Editing an antibody Fv against an archaeal Ssb-like OB fold

The target is a single-stranded DNA binding protein with an Ssb-like OB fold, from Candidatus Pacearchaeota. Every structure and binding effect here is inferred by computation, not observed.

Target sequence: MKVAELKAGEGKVDVVVTIKSKEEPRSMIKFGKELVLCNAVAEDDSGEIKLTLWNADATRVSKGDKVHITNGYVSEFQGERQLTAGKFGKIEVLEEAEE

Starting design: VH: QVQLVQSGAEVKKPGSSVKVSCKASGGSISDFGVGWVRQAPGQGLEWVGSVDLEIEITNYARKFQGRVTITADKSSNIAYMELTSLRFEDTAVYYCARDEYYYDSSTKKGYYLPMAVWGQGTTVTVSS VL: QSALTQPPSASGSPGQSVTISCTGTYNDDEELGDVSWYQQHAGKVPKLMIFEDSKRPSGVPDRFSGSKSGNTASLTVSGLQAEDEADYYCSSDSGGLGVYVFGGGTKLTVL

Numbering runs sequentially along each chain. The starting design leans on CDR-H2: VH D52 and E54 form salt bridges with target K30, VH I55 and I57 rest on target W54, and VH T58 pairs backbones with target E76. In CDR-H3, VH Y101 and Y112 meet the target loop at G32 and F31, while CDR-L3 lies across target Y73, K87 and F88. Each round edits the incumbent, the best design so far.

Round 1. With the starting design as baseline, VL E30→R plus VL S94→P leaves predicted affinity about level. The arginine trades a hydrogen bond to target N71 for packing on target F88, and the proline only grazes the target. VL D34 and D93 lose their salt bridges to target K87 at no evident net cost. Neither edit is kept.

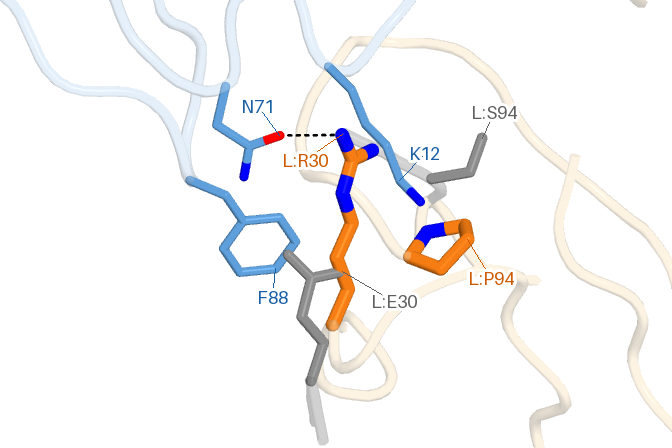
VL E30→R and S94→P near target K12, N71 and F88, with the old binder overlaid on the new pose, old side chains gray, new ones orange and target residues blue. Throughout, dashed lines are the polar contacts of just the one model drawn; the description keeps to bonds found in a majority of the models.

Round 2. Assessed VL G95→L with VL L97→I; the binder is predicted to outperform the incumbent. VL L95 keeps the glycine's backbone hydrogen bond to target K87 and adds packing on target Y73. VL I97 reaches target Y73 and T84, where the leucine merely brushed target F31. Covering the tyrosine with nonpolar side chains plausibly helps, though the credit cannot be divided. Both edits carry forward.

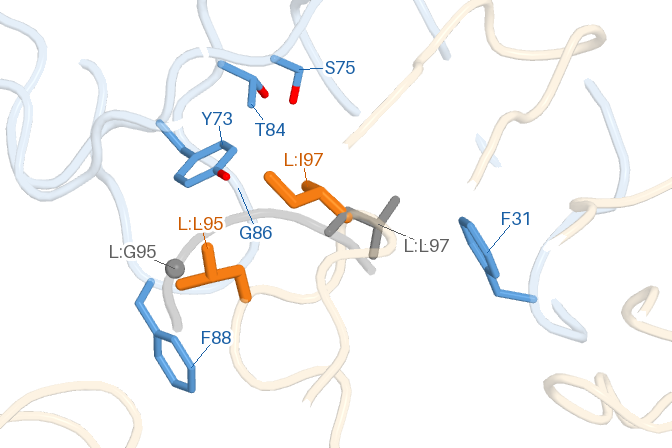
VL G95→L and L97→I near target F31, Y73, T84 and F88.

Round 3. With VL G96→L and VL I97→T, predicted binding goes down. The leucine makes only glancing contact with target W54, and the smaller, polar threonine gives up target Y73 and T84. Several CDR-H2 hydrogen bonds also disappear, so the cost may extend beyond CDR-L3. The incumbent stays.

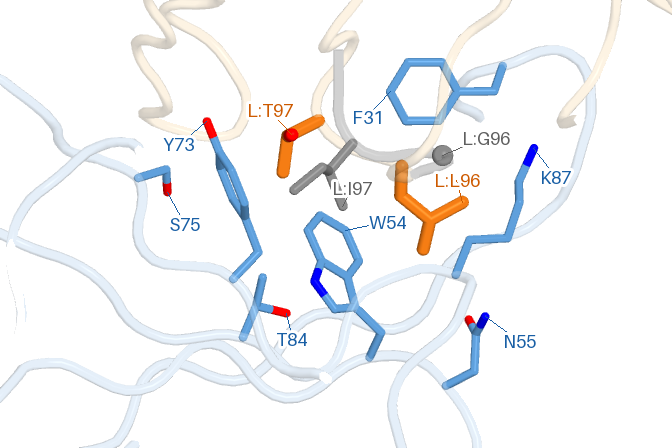
VL G96→L and I97→T near target W54, Y73, T84 and K87.

Round 4. The VH Y101→E variant has stronger predicted binding than the incumbent. The tyrosine rested on target G32. The glutamate packs on target K30 and F31, forms a salt bridge with that lysine and hydrogen-bonds to the backbone of target F31 and G32. VH Y103 also gains contact with target I29, K33 and E34. A carboxylate seems to suit this loop, with its positive charge and available backbone NH groups. The edit is adopted.

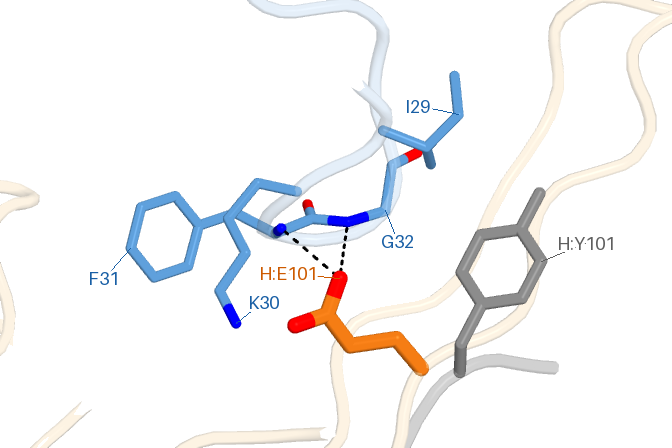
VH Y101→E beside target I29, K30, F31 and G32.

Round 5. VH I57→E with VL E30→P makes modelled binding weaker. VH position 57 exchanges packing on target W54 for hydrogen bonds to target S75 and Q82, which may not repay putting a charge where a nonpolar group sat. The VL proline keeps contact with target F88 but loses the bond to target N71. Either edit could be responsible, and both are dropped.

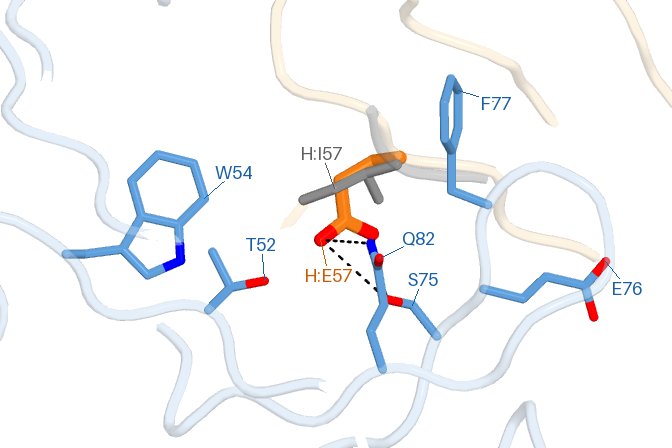
VH I57→E near target W54, S75 and Q82.

Round 6. The predicted binding call for VH T58→I is no appreciable change. The isoleucine adds packing on target F77 and preserves the backbone pairing with target E76. That main-chain bond, available to either residue, may matter more than the side chain. The threonine stays.

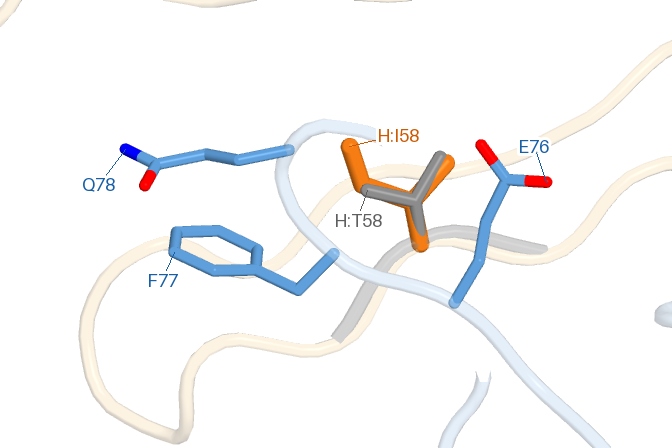
VH T58→I beside target E76, F77 and Q78.

Round 7. Against the incumbent, VH G110→L keeps predicted affinity near baseline. The leucine packs on target G32, which the glycine hardly reached, while VH E101 loses its salt bridge to target K30 and its bond to the target F31 backbone. The changes may offset each other, or those bonds may be individually dispensable. The edit is not kept.

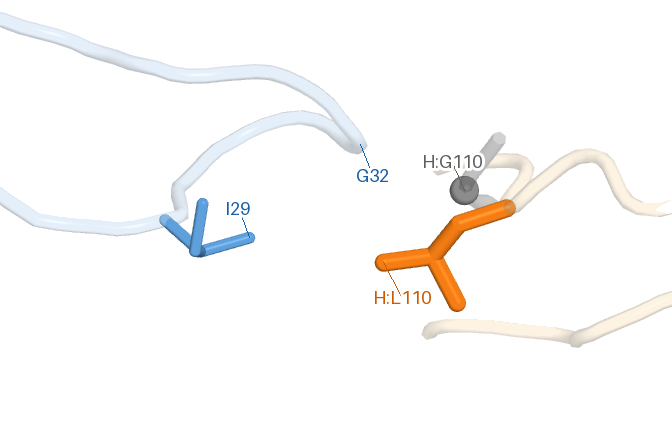
VH G110→L near target I29 and G32.

Round 8. Assessed VH V51→P with VH Y112→L; the binder is predicted to underperform the incumbent by a wide margin. The leucine still packs on target F31, and the valine had only grazed target F77, so direct contacts explain little. Proline may distort the base of CDR-H2, consistent with VH I55 shifting from target L37 to M28, but it is not tested alone. Both edits are discarded.

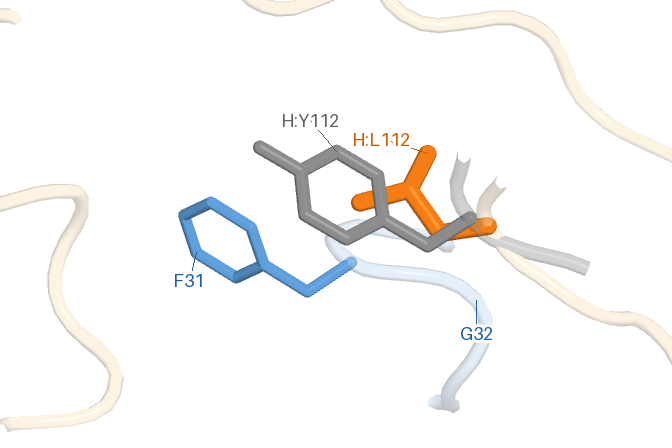
VH Y112→L beside target F31 and G32.

Round 9. With VH I57→F and VH Y112→M, computed binding falls. The phenylalanine keeps target W54 and adds target T52, S75 and T84, and the methionine stays on target F31. However, VH I55 leaves target F31 and VH E101 leaves target K30. The larger ring may displace its neighbours, so broader contact need not mean a better fit. The incumbent stands.

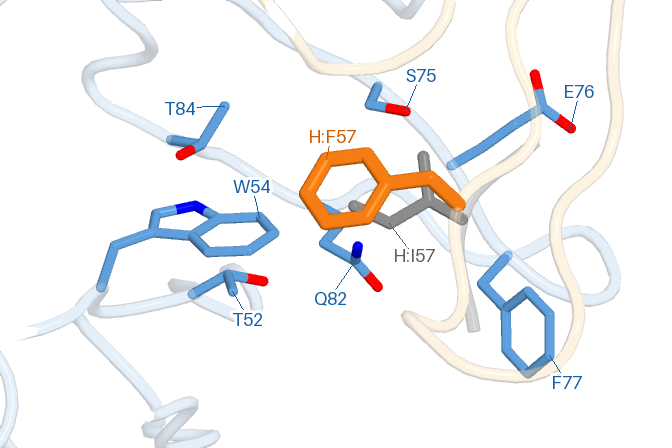
VH I57→F among target T52, W54, S75 and T84.

Round 10. For the variant carrying VL G96→A and VL G98→Y, predicted binding is stronger than the incumbent's. Neither glycine offered much contact. Now the alanine packs on target Y73 and the tyrosine on target F31, while VL I97 moves off target Y73 and T84 and VL D93 regains its salt bridge to target K87. The pair probably improves the cover of both aromatic rings and may also stiffen the loop. Both edits join the incumbent.

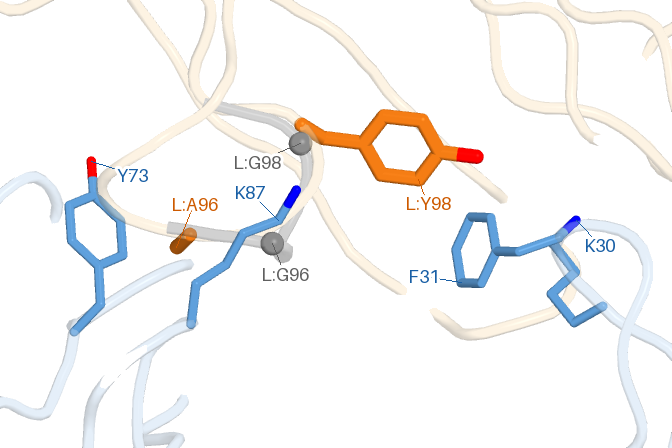
VL G96→A and G98→Y near target F31, Y73 and K87, with the old binder overlaid on the new pose.

Round 11. VL Y98→H with VL V99→A weakens predicted binding. The histidine only skims target F31, and the alanine no longer holds the valine's contact with target Y73. Each smaller side chain withdraws from an aromatic partner, a likely cause of the loss. Neither is kept.

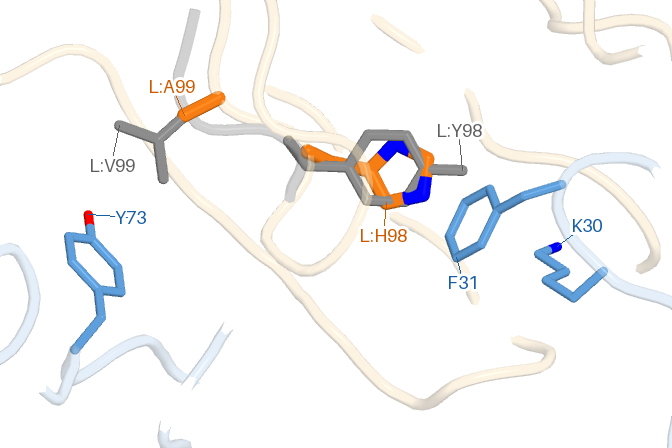
VL Y98→H and V99→A near target F31 and Y73.

Round 12. The computed call for VH E101→D with VH Y102→S is essentially no change. The shorter acid loses target K30 but still packs on target F31 and bonds to its backbone, suggesting that the salt bridge is not essential. The serine, like the tyrosine, scarcely meets target G32. The incumbent remains.

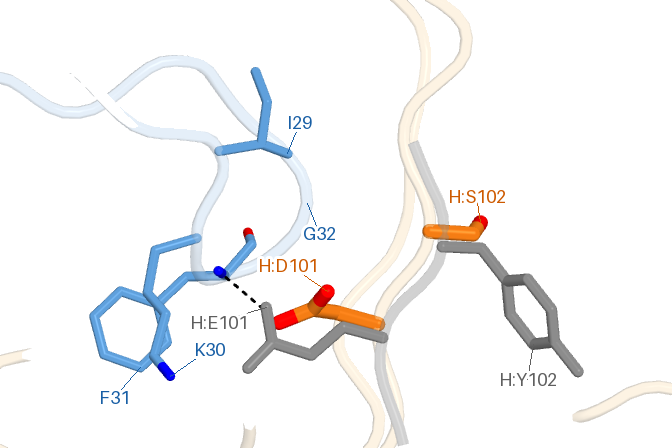
VH E101→D and Y102→S beside target K30, F31 and G32.

Round 13. Relative to the incumbent, VH I57→A with VL D93→E lowers predicted affinity. The alanine loses target W54. The glutamate preserves the salt bridge to target K87, but VL L95 loses its backbone bond to that residue. Charged, larger and smaller replacements for VH I57 have now all accompanied losses, though always beside another edit. Both edits are dropped.

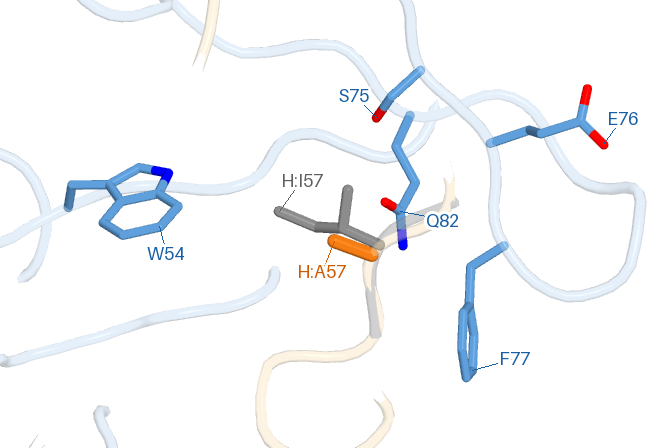
VH I57→A near target W54, E76, F77 and Q82.

Round 14. Assessed VH I55→V with VH Y112→N; the binder is expected to perform much like the incumbent. The valine retains packing on target K30, F31 and L37, and the asparagine still lies on target F31. VH position 112 apparently does not need a ring, which shifts suspicion in rounds 8 and 9 toward the partner edits. Neither edit is adopted.

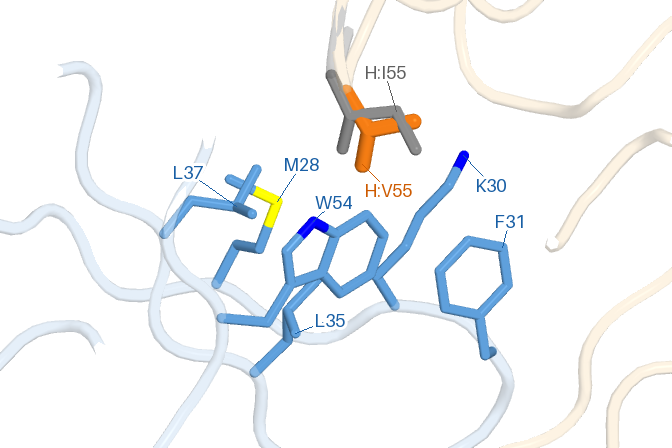
VH I55→V near target K30, F31 and L37.

Round 15. With VH D31→P and VH G110→H, predicted binding stays put. The proline keeps the backbone hydrogen bond to target K30, which needs no acidic side chain. The histidine gains packing on target I29 and G32 as VH Y103 loses target I29, K33 and E34, possibly an even trade. The incumbent is unchanged.

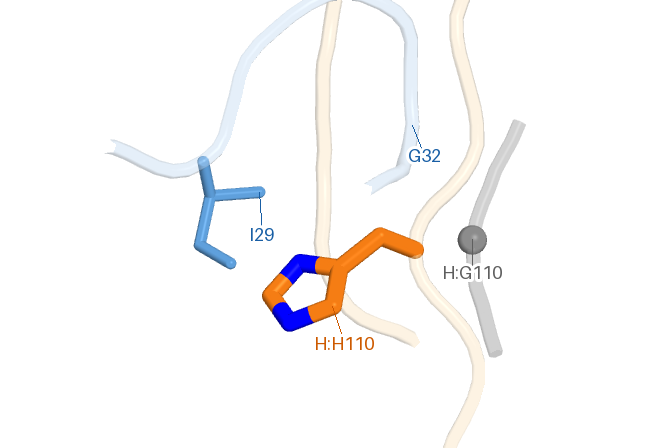
VH G110→H beside target I29 and G32.

Round 16. The variant with VH Y103→V and VL Y98→D has far weaker predicted binding than the incumbent. The valine abandons target I29, K33 and E34, and the aspartate leaves target F31. The VH K108 salt bridge to target E34 and the VL L95 backbone bond to target K87 also go. Since round 15 tolerated losing the VH Y103 contacts, placing an acid by target F31 may be the costlier change, though the two are not separated. Both are discarded.

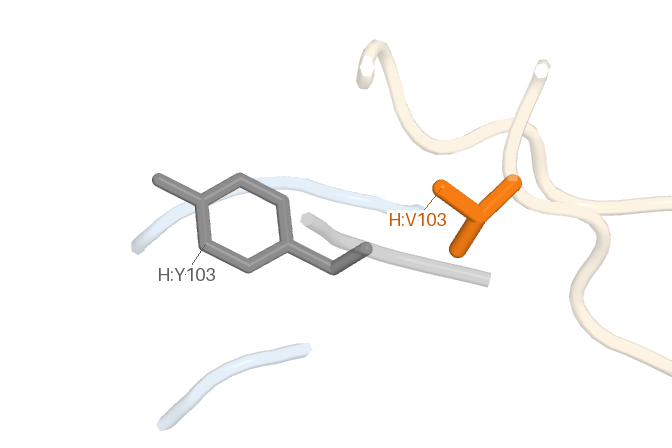
VH Y103→V, with the old binder overlaid on the new pose and no target residue near enough to draw.

Round 17. VH Y111→N makes little difference to predicted binding. The tyrosine only brushed target F31 and G32, and the asparagine brushes the latter, so there seems to be little interface to lose. The edit is not kept.

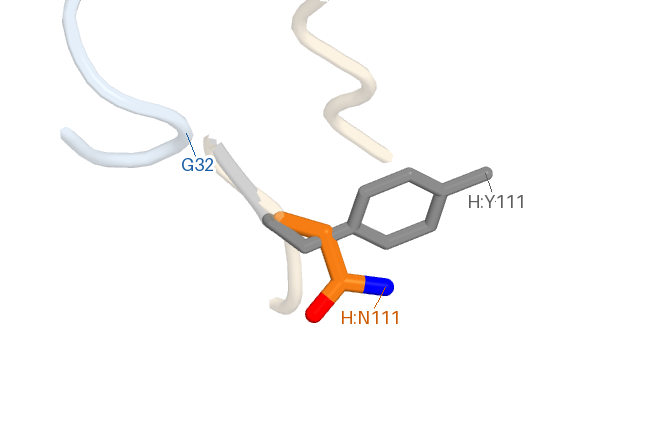
VH Y111→N near target G32.

The best design is the one from round 10, carrying VH Y101→E and VL G95→L, G96→A, L97→I and G98→Y. Its interface is modelled with confidence, and its predicted binding is far better than that of the start.

Final design: VH: QVQLVQSGAEVKKPGSSVKVSCKASGGSISDFGVGWVRQAPGQGLEWVGSVDLEIEITNYARKFQGRVTITADKSSNIAYMELTSLRFEDTAVYYCARDEEYYDSSTKKGYYLPMAVWGQGTTVTVSS VL: QSALTQPPSASGSPGQSVTISCTGTYNDDEELGDVSWYQQHAGKVPKLMIFEDSKRPSGVPDRFSGSKSGNTASLTVSGLQAEDEADYYCSSDSLAIYVYVFGGGTKLTVL

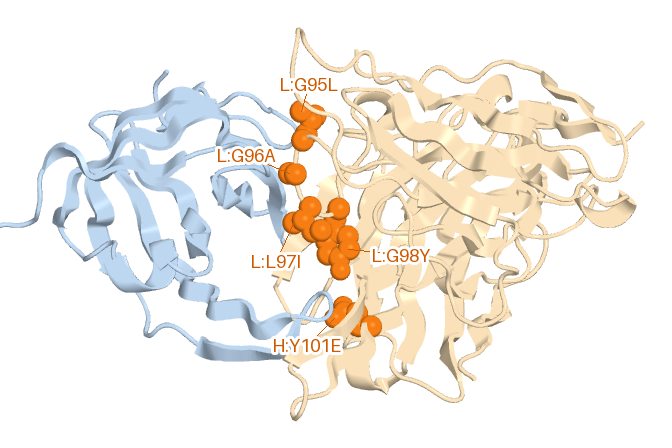
The final complex, with the target pale blue, the binder pale orange and side chains that differ from the start as orange spheres.

The predictions favor a binder that covers the target's aromatic side chains with well-fitted nonpolar groups. VL L95, A96 and V99 cover target Y73, VL Y98 meets target F31, and VL I97 ends up against target F31 and W54. VH I57 appears to be the right size for target W54, while VH position 55 accepts isoleucine or valine. At the target K30 to G32 loop, the predictions favor an acid at VH position 101, with either length apparently tolerated, alongside VH D52 and E54 at the lysine. Backbone bonds from VH T58 to target E76 and from VL L95 to target K87 appear worth preserving.

The predictions give no reward for added bulk at VH positions 58 and 110, and tolerate small polar residues at VH positions 102, 111 and 112. With the caution that these changes came in pairs, they argue against proline at VH position 51, charge or a large size change at VH position 57, leucine at VL position 96, and smaller or more polar side chains at VL positions 97 to 99.